Designing a nanobody against an EthD family reductase

The target, an EthD family reductase from Actinomycetota: MIRVFVLYPEPPDQERYEQHVELSRREVPHATIRHGRIFGSPQGEPDFAYYFEYEFPDRDAFRASEGGLSKAAEDANAMGIDFRVFFASVQ

The starting binder, a nanobody (VHH): EVQLVESGGGLVQPGRSLTLSCAASGFSVDGELVGWYRQAPGKQRELVAAIWSAVINYADSVKGRFTISRDNAKNSIYLQMNSLRPEDTALYYCAALFVDEEKRYWGQGTQVTVSS

The site spans helices and strands of the target. The helices present charged residues (Arg59, Arg63, Glu66, Glu74) among Phe62, Leu69, Ser70, Ala73 and Asn77. The strands offer the mostly hydrophobic Ile2, Val4, Val85, Phe87 and Ser89, and a loop adds Phe83. Numbering runs sequentially along each chain, without an antibody scheme.

All structures and binding effects here are computed predictions, not measurements. Each mutant is made from, and compared with, the best design so far, called the parent.

1. Would S53L with D100L be a step backward for this binder? Ser53 in CDR2 hydrogen-bonds to the backbone of target Ser70, while Asp100 in CDR3 lies against target Phe62 and forms salt bridges with Arg59 and Arg63. No, the pair is a predicted step forward, and this mutant becomes the parent. Leu53 rests on target Leu69 and Ser70; Leu100 rests on target Arg59 and Phe62, with a backbone hydrogen bond to Arg59. Hydrophobic contact seems to outweigh the lost salt bridges, though neither substitution can be credited alone.

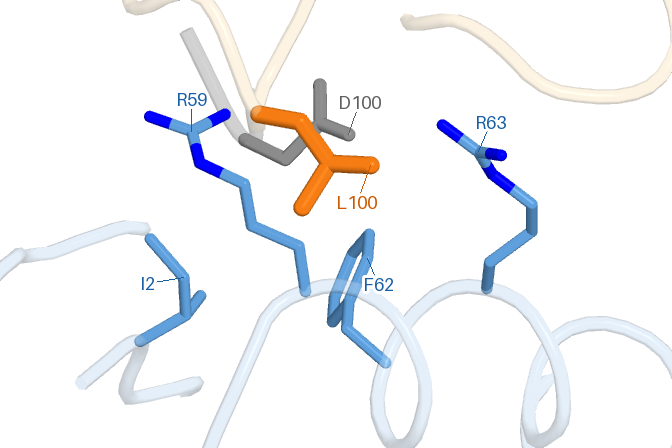
D100L, with the old side chain gray, the new one orange, and target Ile2, Arg59, Phe62 and Arg63 blue. Dashes in these pictures mark polar contacts in a single prediction; the discussion ignores those that don't recur across predictions.

2. If W52V and A54Q were the only differences from the parent, would binding remain the same? In CDR2, Trp52 covers target Leu69, Val85 and Phe87, while Ala54 touches target Ala73 and Glu74 and makes a backbone hydrogen bond to Asn77. No, predicted binding falls sharply. The mutant cannot be placed reliably on the target. Losing the large aromatic ring is a plausible cause, but this pair does not separate the two effects.

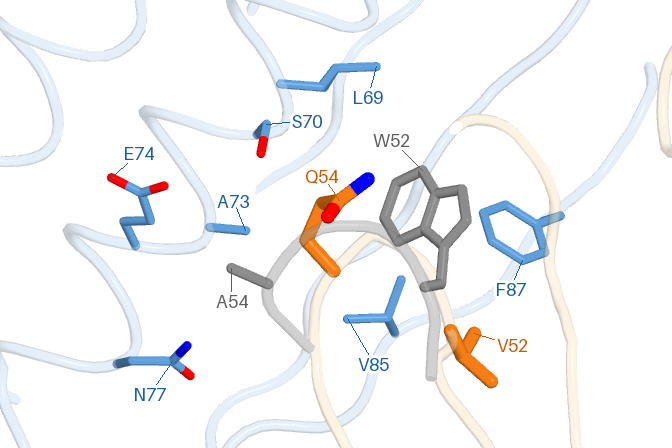
W52V and A54Q laid onto the parent's pose, near target Leu69, Ala73, Glu74, Val85 and Phe87.

3. Can you say whether the binder attaches better after V99I, which changes a CDR3 valine touching target Phe62 and Phe87? Yes, it is predicted to attach better, and Ile99 is carried forward. It meets the same two rings, and its extra carbon may fill the space more snugly. Small shifts elsewhere may also help: binder Leu100 reaches target Ile2, and binder Glu32 no longer sits close to the like charge of target Glu66.

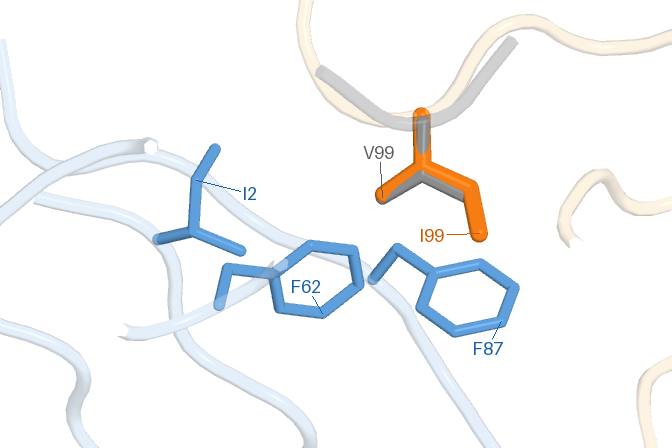
V99I beside target Ile2, Phe62 and Phe87.

4. Would E102V, replacing a CDR3 glutamate that hydrogen-bonds to target Ser89, count as affinity maturation? No, computed affinity stays about flat, and the parent is kept. Valine only grazes that serine, which suggests the hydrogen bond contributes little overall.

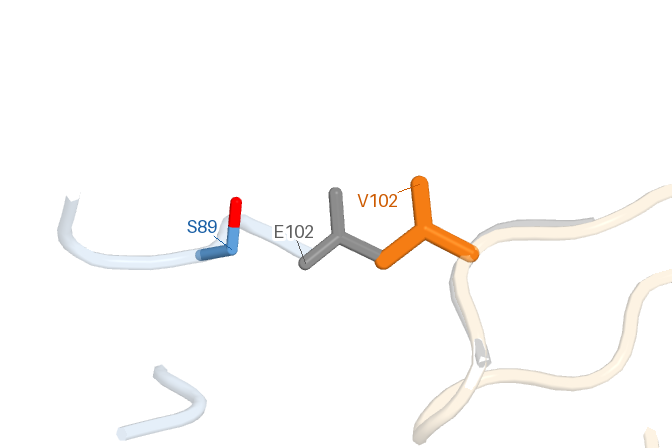
E102V beside target Ser89.

5. Does L33F, at a CDR1 leucine resting on target Phe87, sacrifice binding strength? Yes, a great deal of predicted strength is lost. Phe33 still touches target Phe87, so the contacts alone do not explain the drop. The rigid ring may be too bulky for the space leucine occupies.

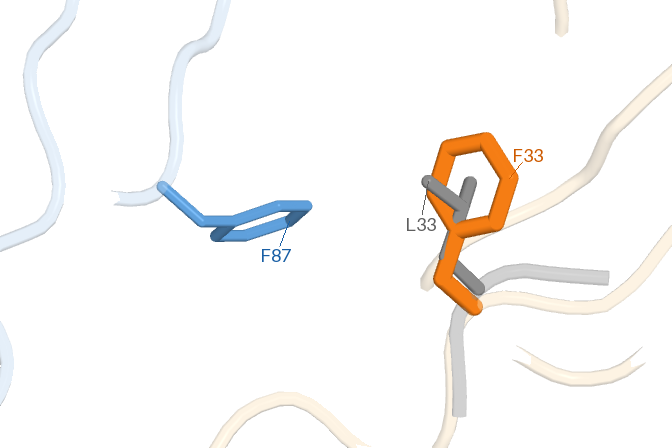
L33F beside target Phe87.

6. Would G31A be a step backward, given that this CDR1 glycine only brushes target Arg63 and Glu66? No, the prediction is more like standing still, and Gly31 stays. Alanine makes faint contact with target Glu66, so its methyl group probably finds little to bury itself against.

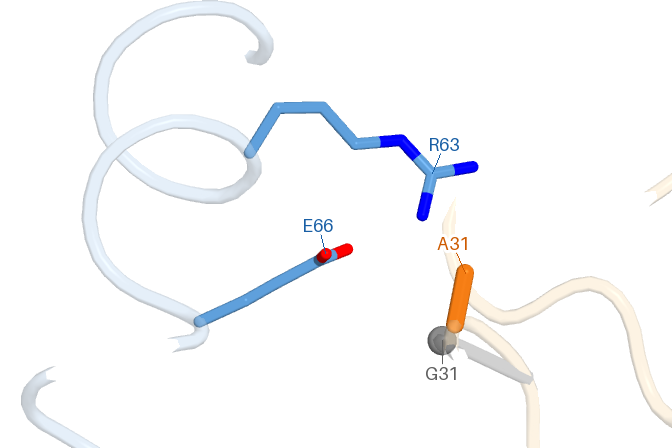
G31A near target Arg63 and Glu66.

7. With only L53I and I99N changed, would binding remain the same? Binder Leu53 sits on target Leu69 and Ser70, and binder Ile99 on target Phe62 and Phe87. No, it is expected to decrease. Ile53 adds target Ala73 to its contacts, while Asn99 leaves the rings to hydrogen-bond with target Arg59 and Arg63. Neighbouring contacts rearrange, and binder Glu32 loses its salt bridge to target Arg63. A polar amide probably suits the aromatic patch poorly, although L53I may share the blame.

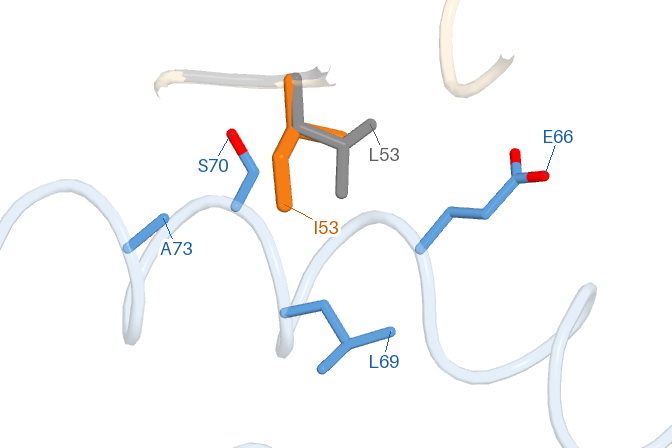
L53I among target Glu66, Leu69, Ser70 and Ala73.

8. Does the binder attach better after E102L, which puts leucine in place of the glutamate bonded to target Ser89? No, it is predicted to attach less well. Leucine hardly reaches the serine, but valine gives up the same bond without a clear penalty. The contacts leave that difference unexplained.

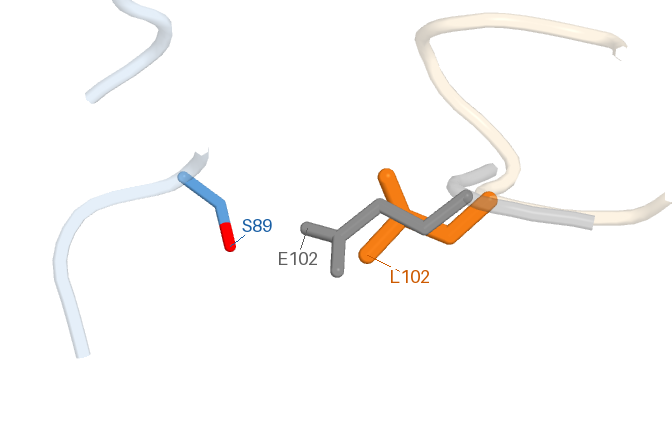
E102L beside target Ser89.

9. Would D30R, at a CDR1 aspartate with no steady target contact, be an affinity-maturing change? Yes, modelled affinity rises, and this mutant becomes the parent. Arg30 lies along target Glu66 and forms a salt bridge with it. The likely benefit is that a long, positive side chain replaces a short, negative one near an acidic part of the helix.

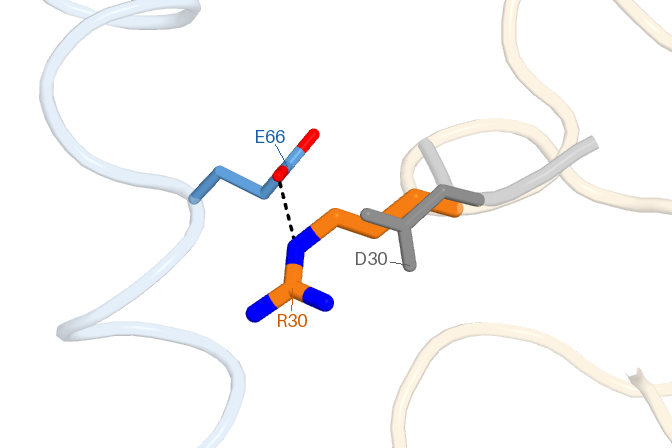
D30R beside target Glu66.

10. Does W52I sacrifice binding strength, with the parent's Trp52 now resting on target Val85 and Phe87? Yes, the predicted sacrifice is large. Ile52 keeps only target Phe87. Binder Leu33 loses its contact with that ring and binder Arg30 its packing against target Glu66, though binder Leu100 regains target Ile2. Isoleucine seems too small to span the strand surface and hold its neighbours in place.

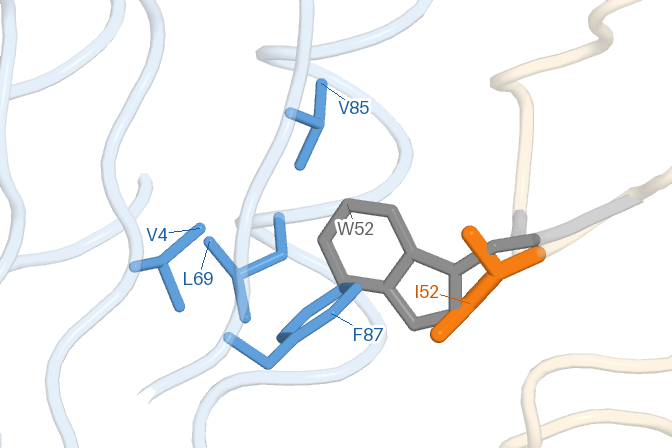
W52I among target Val4, Leu69, Val85 and Phe87.

11. Would R30K, replacing the arginine paired with target Glu66, set the binder back? No, predicted binding roughly stands still, so Arg30 remains. Lysine lies against the glutamate without the salt bridge. That suggests length and positive charge, or simply the removal of aspartate, matter more than an exact pairing.

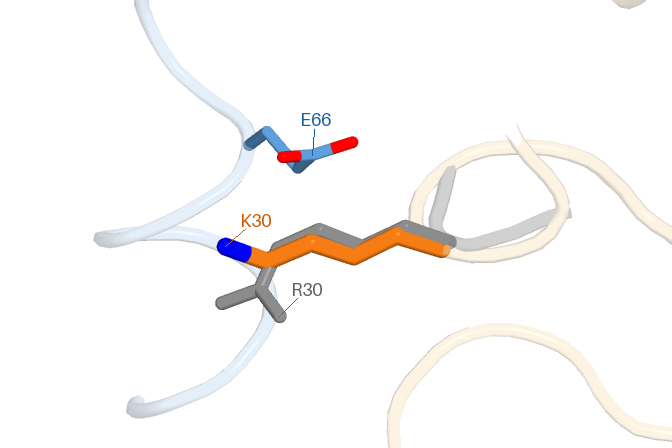
R30K beside target Glu66.

12. If L53N were the only difference, at the leucine touching target Leu69 and Ser70, would binding remain the same? No, computed binding decreases. Asn53 keeps target Ser70 but loses Leu69, which binder Trp52 now touches. Since asparagine is close to leucine in size, the result points to a preference for hydrophobic character here.

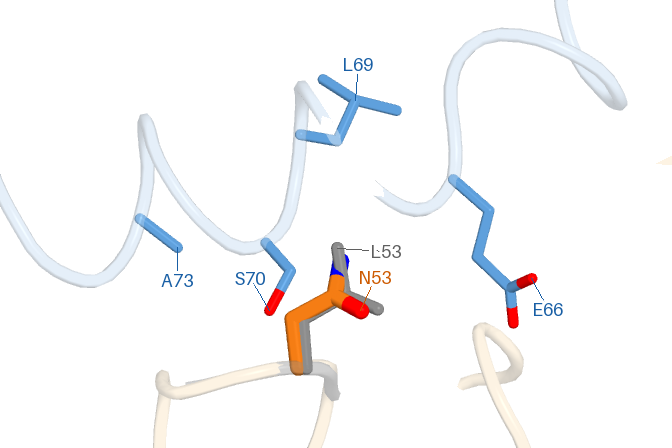
L53N among target Glu66, Leu69, Ser70 and Ala73.

13. Can you say whether L100M makes the binder attach better? Its Leu100 now contacts target Arg59, Phe62 and Arg63, with a backbone hydrogen bond to Arg59. No, the mutant is modelled to attach less well. Methionine stays against target Arg59 and Phe62 but loses the hydrogen bond and the Arg63 contact. Its flexible, unbranched chain may hold the loop less firmly.

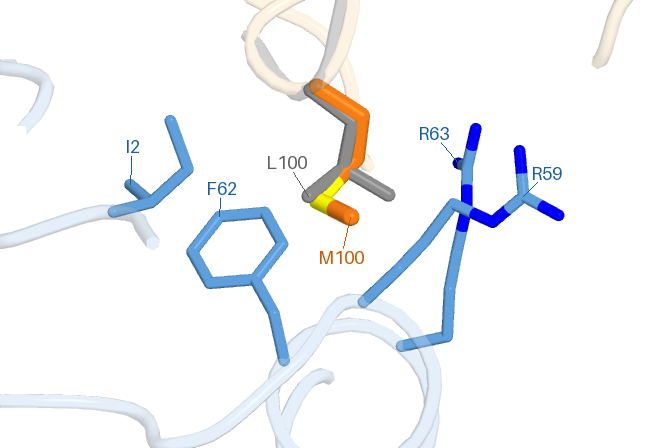
L100M among target Ile2, Arg59, Phe62 and Arg63.

14. Would A54V mature affinity, where the binder's alanine touches target Ala73 and Glu74 and hydrogen-bonds through its backbone to Asn77? No, predicted affinity stays level, and the parent stands. Valine keeps all these interactions and adds none, as might be expected if the backbone does much of the work.

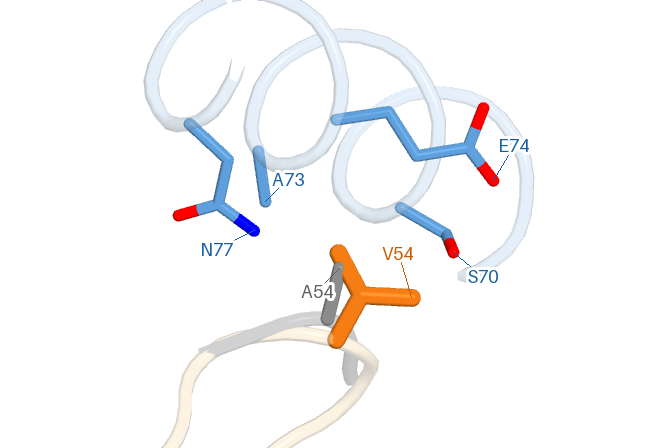
A54V among target Ser70, Ala73, Glu74 and Asn77.

15. Do G31H and I99M together sacrifice binding strength? Binder Gly31 grazes target Glu66, and binder Ile99 lies against target Phe62 and Phe87. Yes, predicted strength drops. Met99 keeps both rings, and His31 gains a hydrogen bond to target Glu66 and a backbone one to Arg63, but binder Arg30 loses its hold on that glutamate. Histidine may displace the arginine, or methionine may fit less well; either way, new hydrogen bonds do not guarantee a gain.

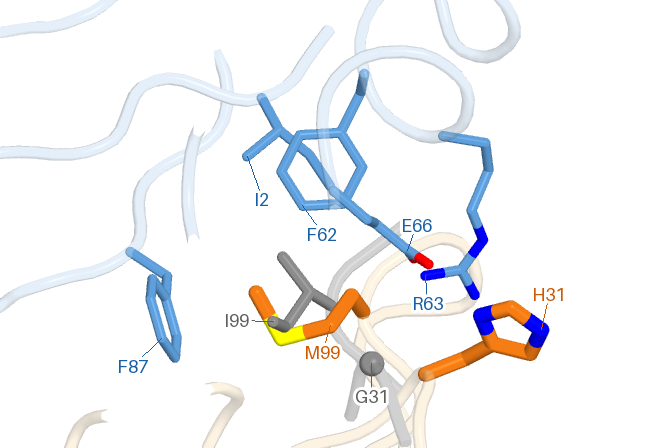
G31H and I99M near target Phe62, Arg63, Glu66 and Phe87.

16. Would A54K be a step backward at the alanine that meets target Ala73, Glu74 and Asn77? No, expected binding hardly moves, and Ala54 is retained. Lysine preserves those contacts, including the backbone hydrogen bond, and also reaches target Ser70. It forms no salt bridge with target Glu74, which may be why its charge brings no clear benefit.

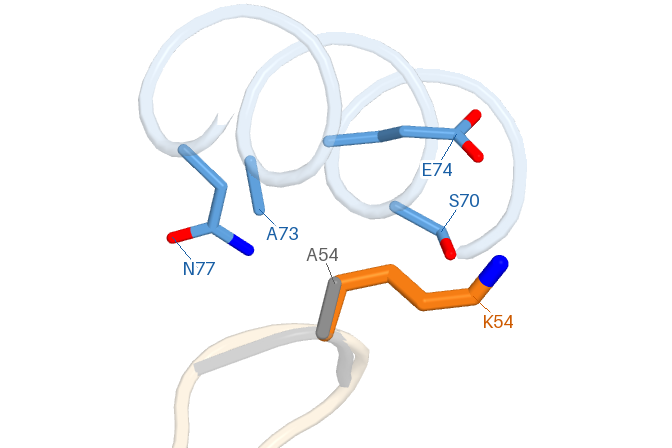
A54K among target Ser70, Ala73, Glu74 and Asn77.

17. If L33D and L100V were the only differences, would binding remain the same? Binder Leu33 touches target Phe87, and binder Leu100 touches target Arg59, Phe62 and Arg63. Yes, it is predicted to stay about the same, and neither substitution is kept. Asp33 still meets target Phe87, while Val100 loses target Arg63 and the backbone hydrogen bond, just as methionine does. New contacts from binder Trp52 to target Val4 and binder Leu97 to target Phe87 may compensate.

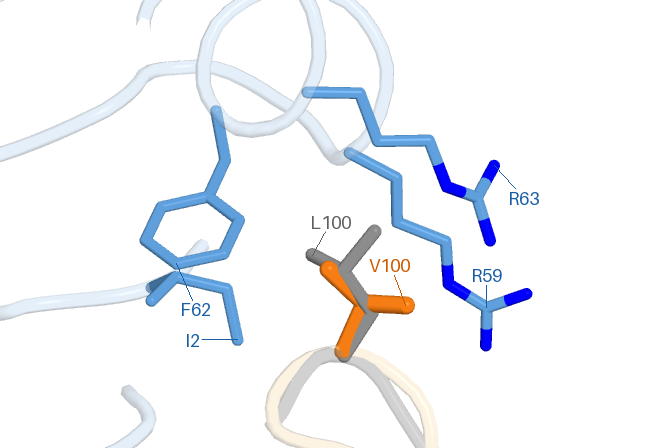
L100V among target Ile2, Arg59, Phe62 and Arg63.

18. Does the binder attach better after L33W and I99F? Both original residues touch target Phe87, and Ile99 also meets target Phe62. No, it is predicted to attach far less well, and no dependable bound arrangement emerges. Two larger rings probably crowd the same patch. That fits the L33F result, but leaves the separate effect of I99F unknown.

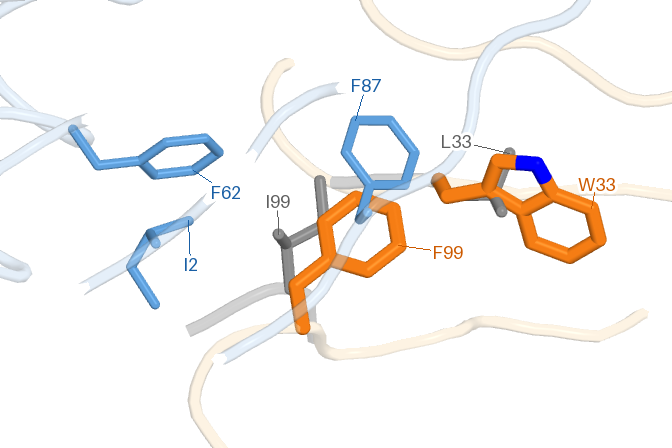
L33W and I99F with target Ile2, Phe62 and Phe87.

19. Would W52F, at the tryptophan covering target Val85 and Phe87, be an affinity-maturing change? No, it severely erodes predicted affinity. Like isoleucine, phenylalanine keeps target Phe87 and loses Val85, while binder Leu100 picks up target Ile2. Being aromatic is apparently not enough, and the reach of tryptophan's double ring seems to matter.

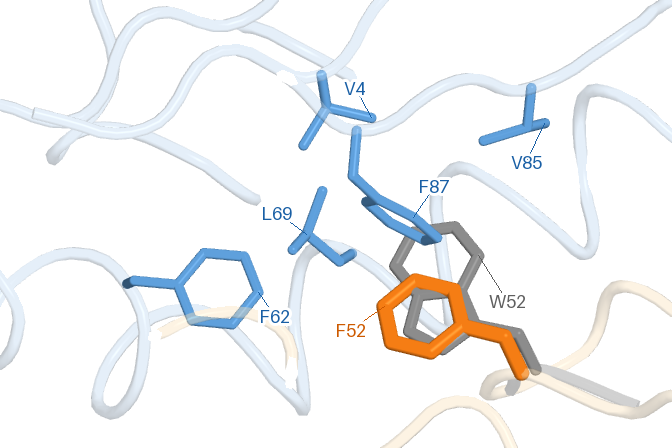
W52F among target Val4, Phe62, Leu69, Val85 and Phe87.

The best design is mutant 9, which carries D30R, S53L, V99I and D100L. It is predicted to bind far better than the starting binder, with moderate confidence in its modelled interface.

Its sequence: EVQLVESGGGLVQPGRSLTLSCAASGFSVRGELVGWYRQAPGKQRELVAAIWLAVINYADSVKGRFTISRDNAKNSIYLQMNSLRPEDTALYYCAALFILEEKRYWGQGTQVTVSS

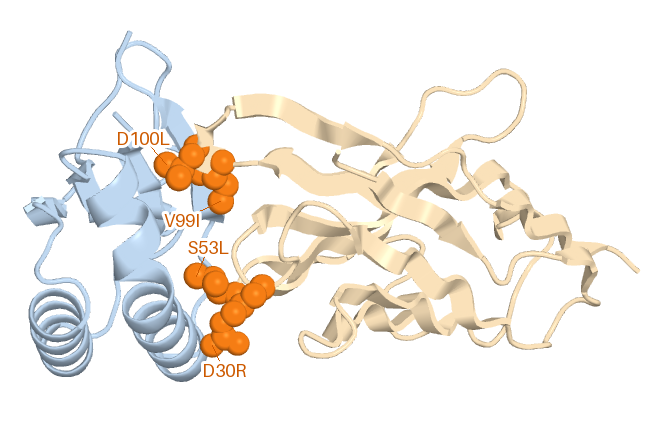
The whole final complex, with the target pale blue, the binder pale orange and the side chains that differ from the start as orange spheres.

The predictions favor a binder with a closely fitted hydrophobic centre over target Phe62, Val85 and Phe87. Binder Trp52 is the clearest requirement, since every mutant lacking it fares far worse. Around it, they favor isoleucine at 99 against the two target rings, leucine at 53 against target Leu69, and leucine over methionine at 100, beside the target's arginines. A long, positive side chain at 30, arginine or lysine, suits target Glu66.

Binder position 54 accepts alanine, valine or lysine, each keeping the backbone hydrogen bond to target Asn77. Binder Val55 contacts target Phe83 and Val85, and binder Glu101 pairs with target Arg59, but their importance is untested. The predictions argue against smaller residues at 52, aromatic bulk at 33, asparagine at 53 and leucine at 102. Asparagine, methionine or phenylalanine at 99 and histidine at 31 also look unfavorable, though that evidence comes only from paired substitutions.